# Replacements in a helical minibinder against a Streptomyces STAS domain-containing protein

Target, a STAS domain-containing protein from Streptomyces: MDVSSEKQPQDSPGPGQDADSRACVQYAVGDAWVVVAQGEVDMTTIAPLADALNQAAASHPTVVLDASSLTFADSTFLNLLLHVHKATCLRIAAPTHQLMRLFQLTAVDTVLDVRATLAAATRP

Starting design, a 67-residue minibinder: SRAQLEEYARILARILDRARRRLNELIARVRRAGDDSGRARGRIQEMKDHYAGEMAKLERVLAKLAQ

The site combined target loops with neighbouring helices. The loops presented acidic E40, D42 and D74 alongside M43, T44 and F72, while the helices supplied S75, R101, L105 and T106. The binder met this surface with two helices.

All structures here were computed, and every statement about binding rests on a prediction of the interface rather than a measurement. Each step made one replacement in the working design, meaning the best design up to that point.

## Step 1: E54Q

In the presence of E54Q, predicted binding appeared greatly diminished. E54, on binder helix 2, had hydrogen-bonded to target S75. Glutamine is similar in size but neutral, which suggested that the charge mattered, although the variant could not be placed reliably on the target.

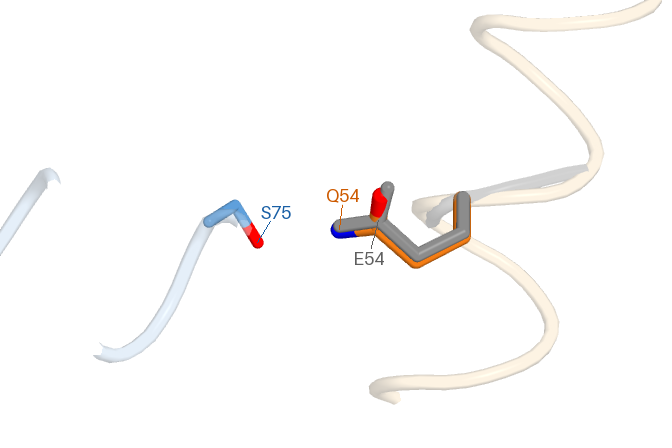
E54Q overlaid on the earlier pose near target S75, with the old side chain gray, the new one orange and the target blue. These views use one predicted model apiece and draw its polar contacts as dashes; the text counts only contacts that most of the models share.

## Step 2: R22G

With R22G, the binder was predicted to bind about as before. R22, on binder helix 1, had formed a salt bridge with target D42, whereas glycine made no lasting contact. The bridge apparently brought little net benefit, and the starting design stayed in place.

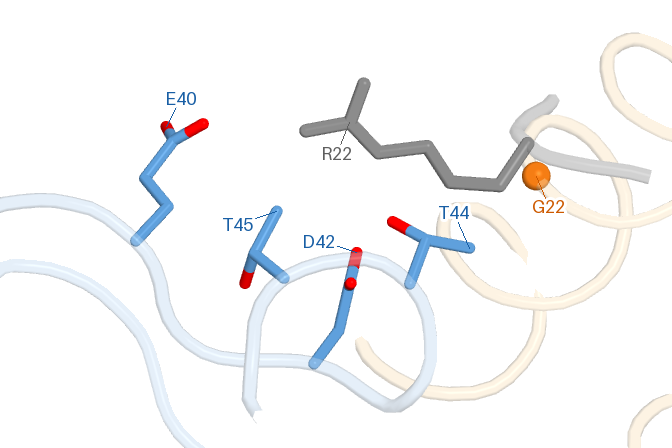
R22G beside target E40, D42, T44 and T45.

## Step 3: E7G

Variant E7G showed a large loss of predicted affinity. E7, on binder helix 1, had made a salt bridge with target R101 and rested against L105. No dependable pose emerged, but glycine has no side chain for either role and can also loosen a helix.

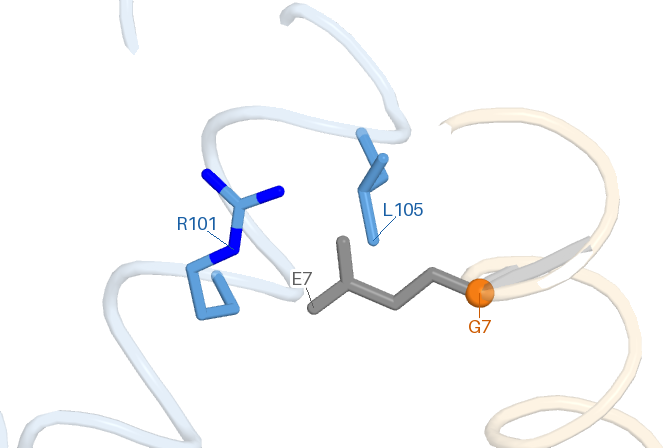
E7G overlaid on the earlier pose, with target R101 and L105.

## Step 4: R22L

In the presence of R22L, predicted binding appeared enhanced. Leucine traded the salt bridge for packing against target D42 and T44. Binder R18 also gained packing against D42, while binder E54 added a hydrogen bond to the target's S75 backbone and came near the like-charged D74. A compact nonpolar side chain may have let the binder settle better against the loops. R22L entered the working design.

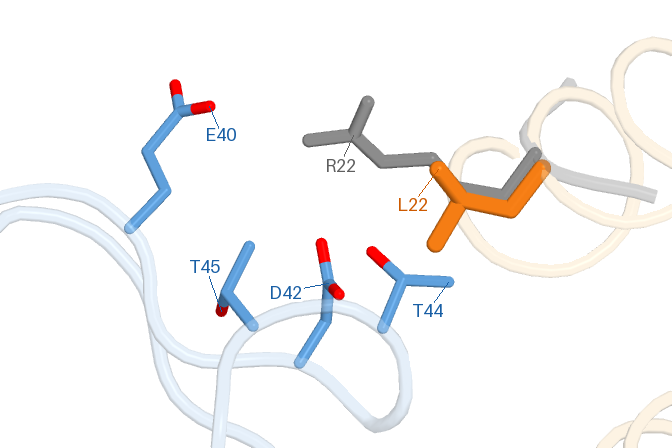
R22L beside target E40, D42, T44 and T45.

## Step 5: E54Q

Carrying E54Q alongside L22, the binder was predicted to bind far less readily. Q54 kept a hydrogen bond to target S75 but lost the one to its backbone. Removing the like charge near target D74 evidently did not compensate, perhaps because a carboxylate accepts hydrogen bonds more strongly than an amide.

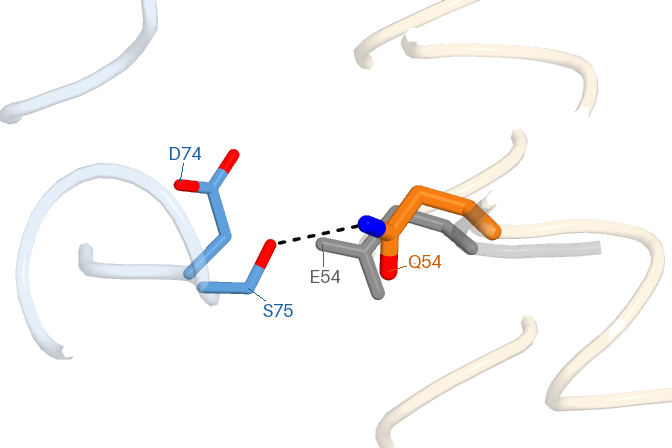
E54Q beside target D74 and S75.

## Step 6: I15Y

Variant I15Y gave a steep drop in predicted affinity. I15, on binder helix 1, had nestled against target F72 and D74. Tyrosine may have been too bulky for that space, though its contacts were unclear because the modelled placement was uncertain.

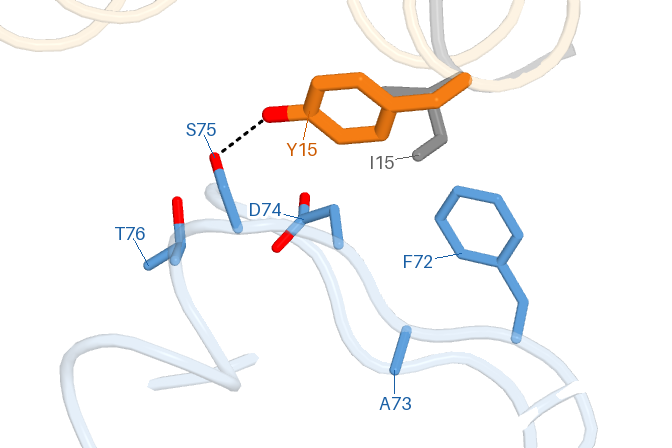
I15Y among target F72, A73, D74, S75 and T76.

## Step 7: E7Q

With E7Q present, modelled binding appeared much diminished. Glutamine retained the length of binder E7 but not the charge that had paired with target R101. No trustworthy pose resulted, so the importance of that charge remained an inference.

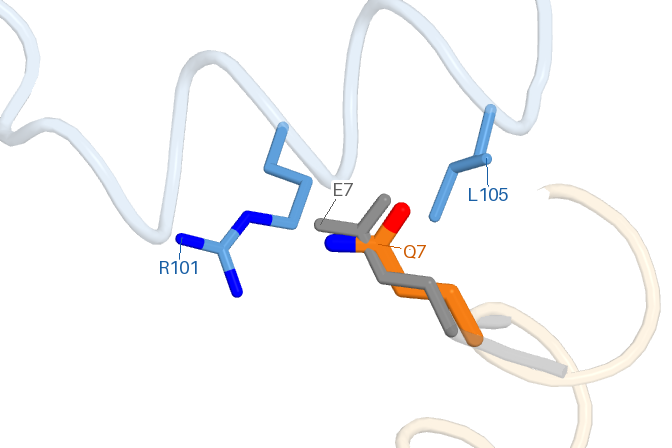
E7Q beside target R101 and L105.

## Step 8: E46R

With E46R, the binder was expected to bind less readily. On binder helix 2, both the glutamate and the arginine only grazed target M43. The contacts did not explain the decline.

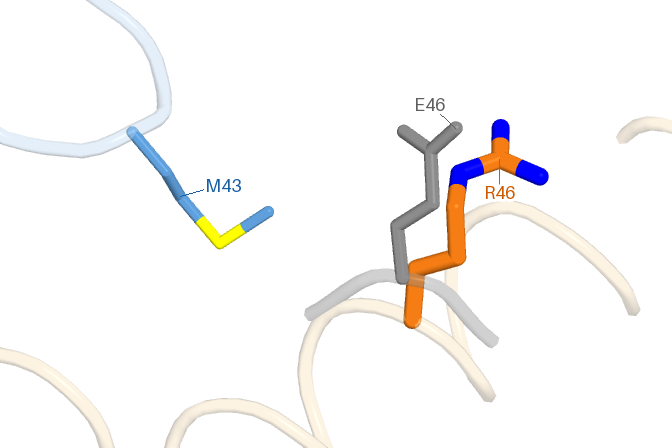
E46R beside target M43.

## Step 9: I15S

Variant I15S lost heavily in predicted affinity. Serine merely brushed target F72 and D74, where isoleucine had packed. Binder E54 lost its hydrogen bond to the backbone of target S75, although binder K57 gained one to that serine. The small polar side chain probably left the space underfilled.

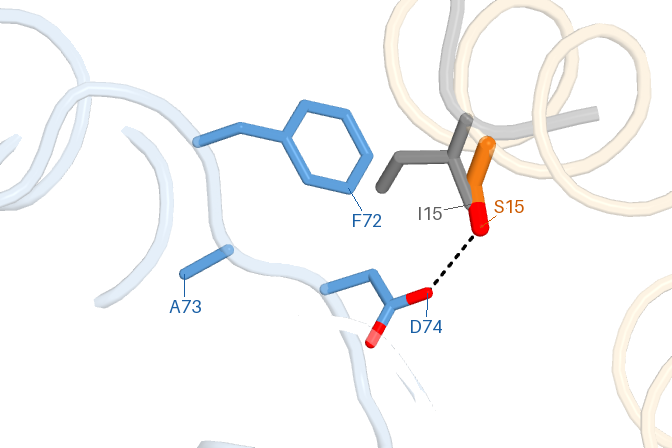
I15S beside target F72, A73 and D74.

## Step 10: L26Y

In the presence of L26Y, computed binding appeared enhanced. Neither leucine nor tyrosine at this position on binder helix 1 touched the target consistently, so the contacts offered no explanation. The working design now carried R22L and L26Y.

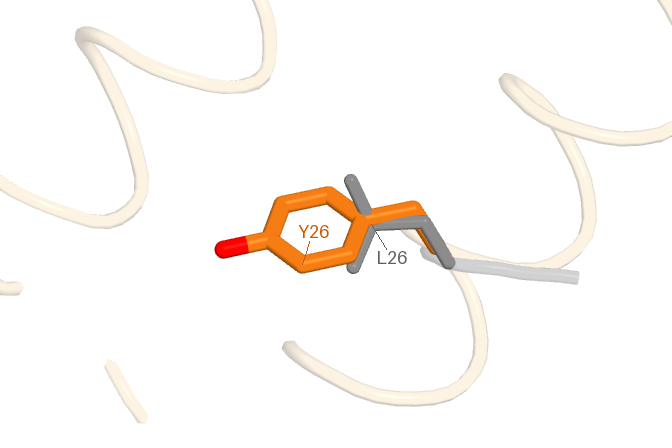
L26Y, with no target residue near enough to be drawn.

## Step 11: E7R

Bearing E7R, the binder was predicted to bind much less readily. Arginine lay against target R101 and L105, but put a positive charge beside R101 where there had been a salt bridge. Binder Q4 also lost contact with L105. Together with the glycine and glutamine variants, this pointed to a need for an acidic partner for R101.

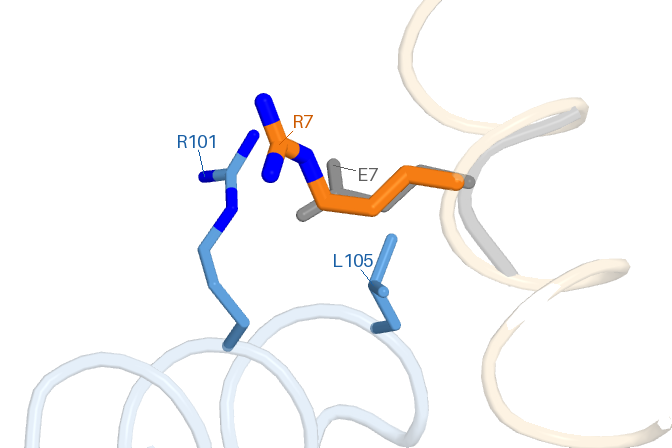
E7R beside target R101 and L105.

## Step 12: R18M

Variant R18M showed a large predicted loss of affinity. R18, on binder helix 1, had lain against target E40, D42 and F72 and formed salt bridges with both acids. The variant's pose was unreliable, but methionine offers length without charge, so those bridges were plausibly what it lacked.

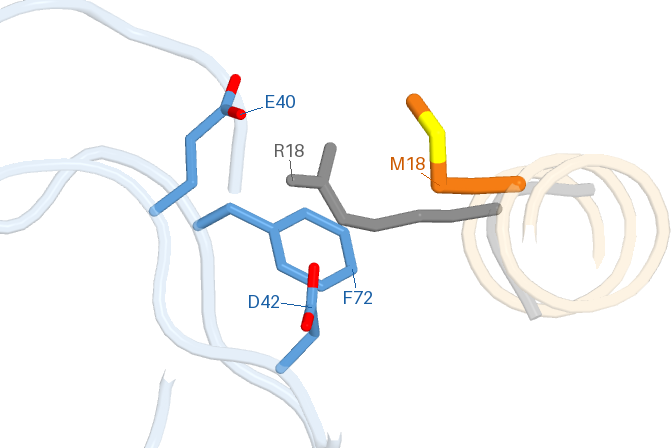
R18M overlaid on the earlier pose, with target E40, D42 and F72.

## Step 13: L22R

With L22R restoring the starting residue, predicted binding appeared sharply diminished. Arginine regained its salt bridge with target D42 and still touched T44, but lacked leucine's packing against D42. As in step 4, nonpolar packing seemed to suit this position better than charge pairing, and the gap was wider in this design, which carried Y26.

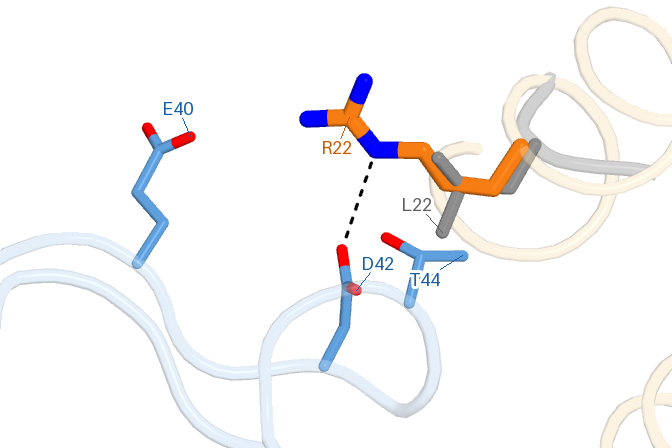
L22R beside target E40, D42 and T44.

## Step 14: I15V

With I15V, the binder was modelled as binding far less readily. Valine, one carbon smaller, still contacted target F72 and D74. However, binder E54 no longer sat near D74 or bonded to the target's S75 backbone. That bond had also vanished with I15S, suggesting that isoleucine helped set how helix 2 met the target.

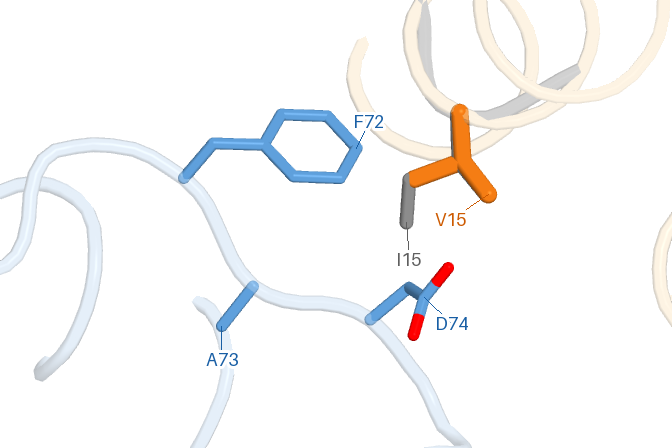
I15V near target F72, A73 and D74, with the old binder overlaid on the new pose.

## Step 15: L22P

Variant L22P brought a severe loss of predicted affinity. Binder L22 had rested against target D42 and T44, and the proline variant had no credible pose. Proline lacks the backbone amide hydrogen that a helix relies on, so it probably distorted helix 1.

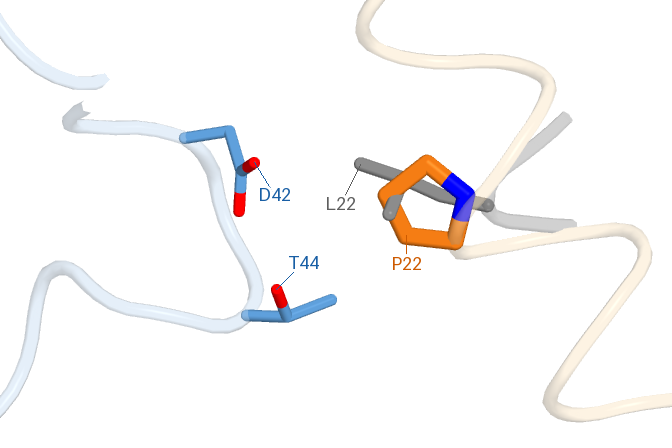
L22P overlaid on the earlier pose, with target D42 and T44.

## Step 16: E46R

In the presence of E46R, now alongside Y26, predicted binding again appeared diminished. Contact with target M43 was marginal before and after, but this time binder R43 lost its hydrogen bond to the M43 backbone. Repulsion between binder R43 and R46, about a helical turn apart, was a possible cause, although step 8 had declined without that loss.

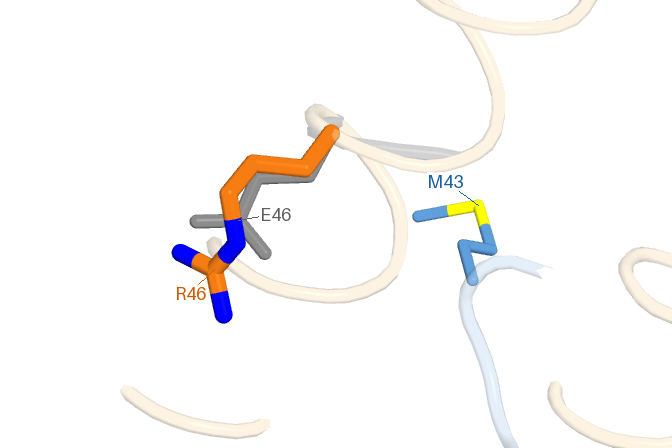
E46R beside target M43.

## Step 17: I15R

Carrying I15R, the binder was expected to bind far less readily. A long, charged side chain replaced the isoleucine that had fitted against target F72 and D74, and the complex could not be modelled with confidence. With tyrosine, serine and valine also disfavored, the position seemed sensitive to both size and polarity.

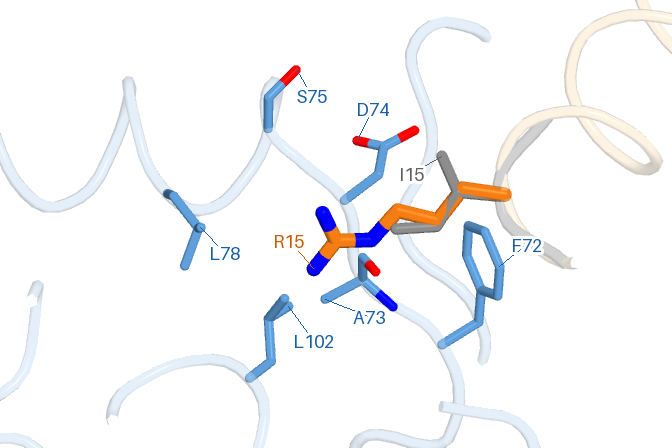
I15R overlaid on the earlier pose, with target F72, A73, D74, S75, L78 and L102.

## Step 18: Y8D

Variant Y8D showed a large gain in predicted affinity. Y8, on binder helix 1, had leaned on target L105 and T106. Aspartate kept contact with L105, gave up T106 and formed a salt bridge with target R101.

The neighbouring contacts shifted too. Binder E7 left R101 and L105 and hydrogen-bonded to target H97, binder Q4 moved from L105 to R101, and binder I11 gained packing against R101. The target's arginine thus kept an acidic partner and acquired packing around it, which may have accounted for the gain. Y8D joined the working design.

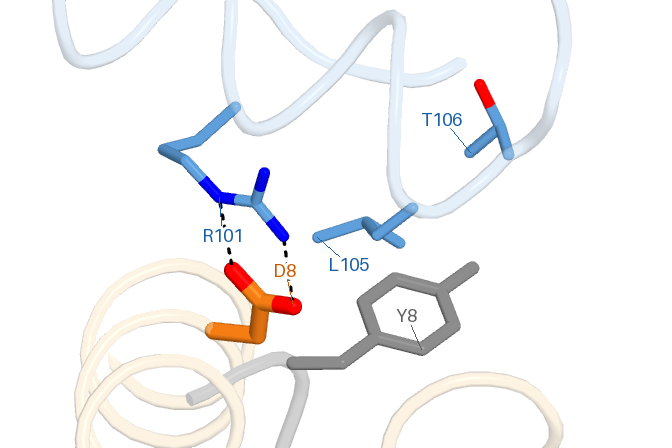
Y8D beside target R101, L105 and T106.

## The design with Y8D, R22L and L26Y

The best design overall combined Y8D, R22L and L26Y. Its predicted binding was far better than that of the start, and its interface was modelled with confidence.

Final design: SRAQLEEDARILARILDRARRLLNEYIARVRRAGDDSGRARGRIQEMKDHYAGEMAKLERVLAKLAQ

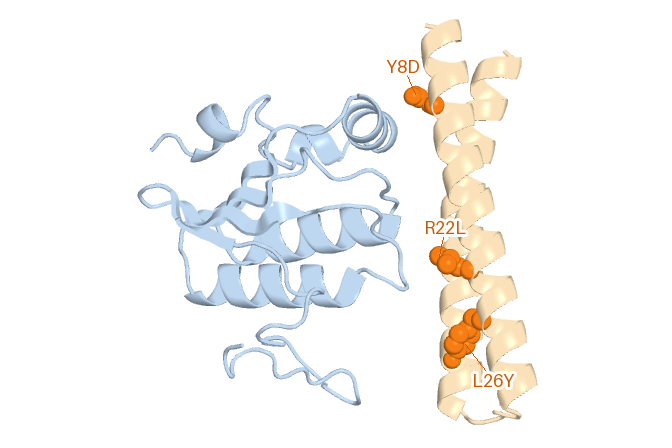
The whole final complex, with the target pale blue, the binder pale orange and the side chains changed by Y8D, R22L and L26Y as orange spheres.

## What this target wants from a binder

The predictions favored charge pairing at two places along binder helix 1. Target R101 called for an acid, best supplied by D8, with Q4 and I11 packing alongside and E7 reaching target H97. Target E40 and D42 were served by the positive charge of binder R18. The replacements at position 7 were all made while E7 was the partner of R101, so its worth beside D8 was not tested.

Against the target loops, the predictions favored well-fitted aliphatic side chains: isoleucine at binder position 15, facing F72 and D74, and leucine at 22, facing D42 and T44. On helix 2, they preferred glutamate at 54 for hydrogen bonding to target S75, despite the nearby D74. Binder M47 and H50 contacted target M43, and H50 also bonded to D74 and S75, but neither was varied. Tyrosine at binder position 26 and glutamate at 46 were preferred without a clear explanation from their own contacts.

The predictions argued against leaving target R101 without an acidic partner, neutralizing binder R18 or E54, making position 15 smaller, larger or more polar, and placing proline at 22 or arginine at 46. A salt bridge was not always the best choice, since arginine at 22 made one and still ranked below leucine.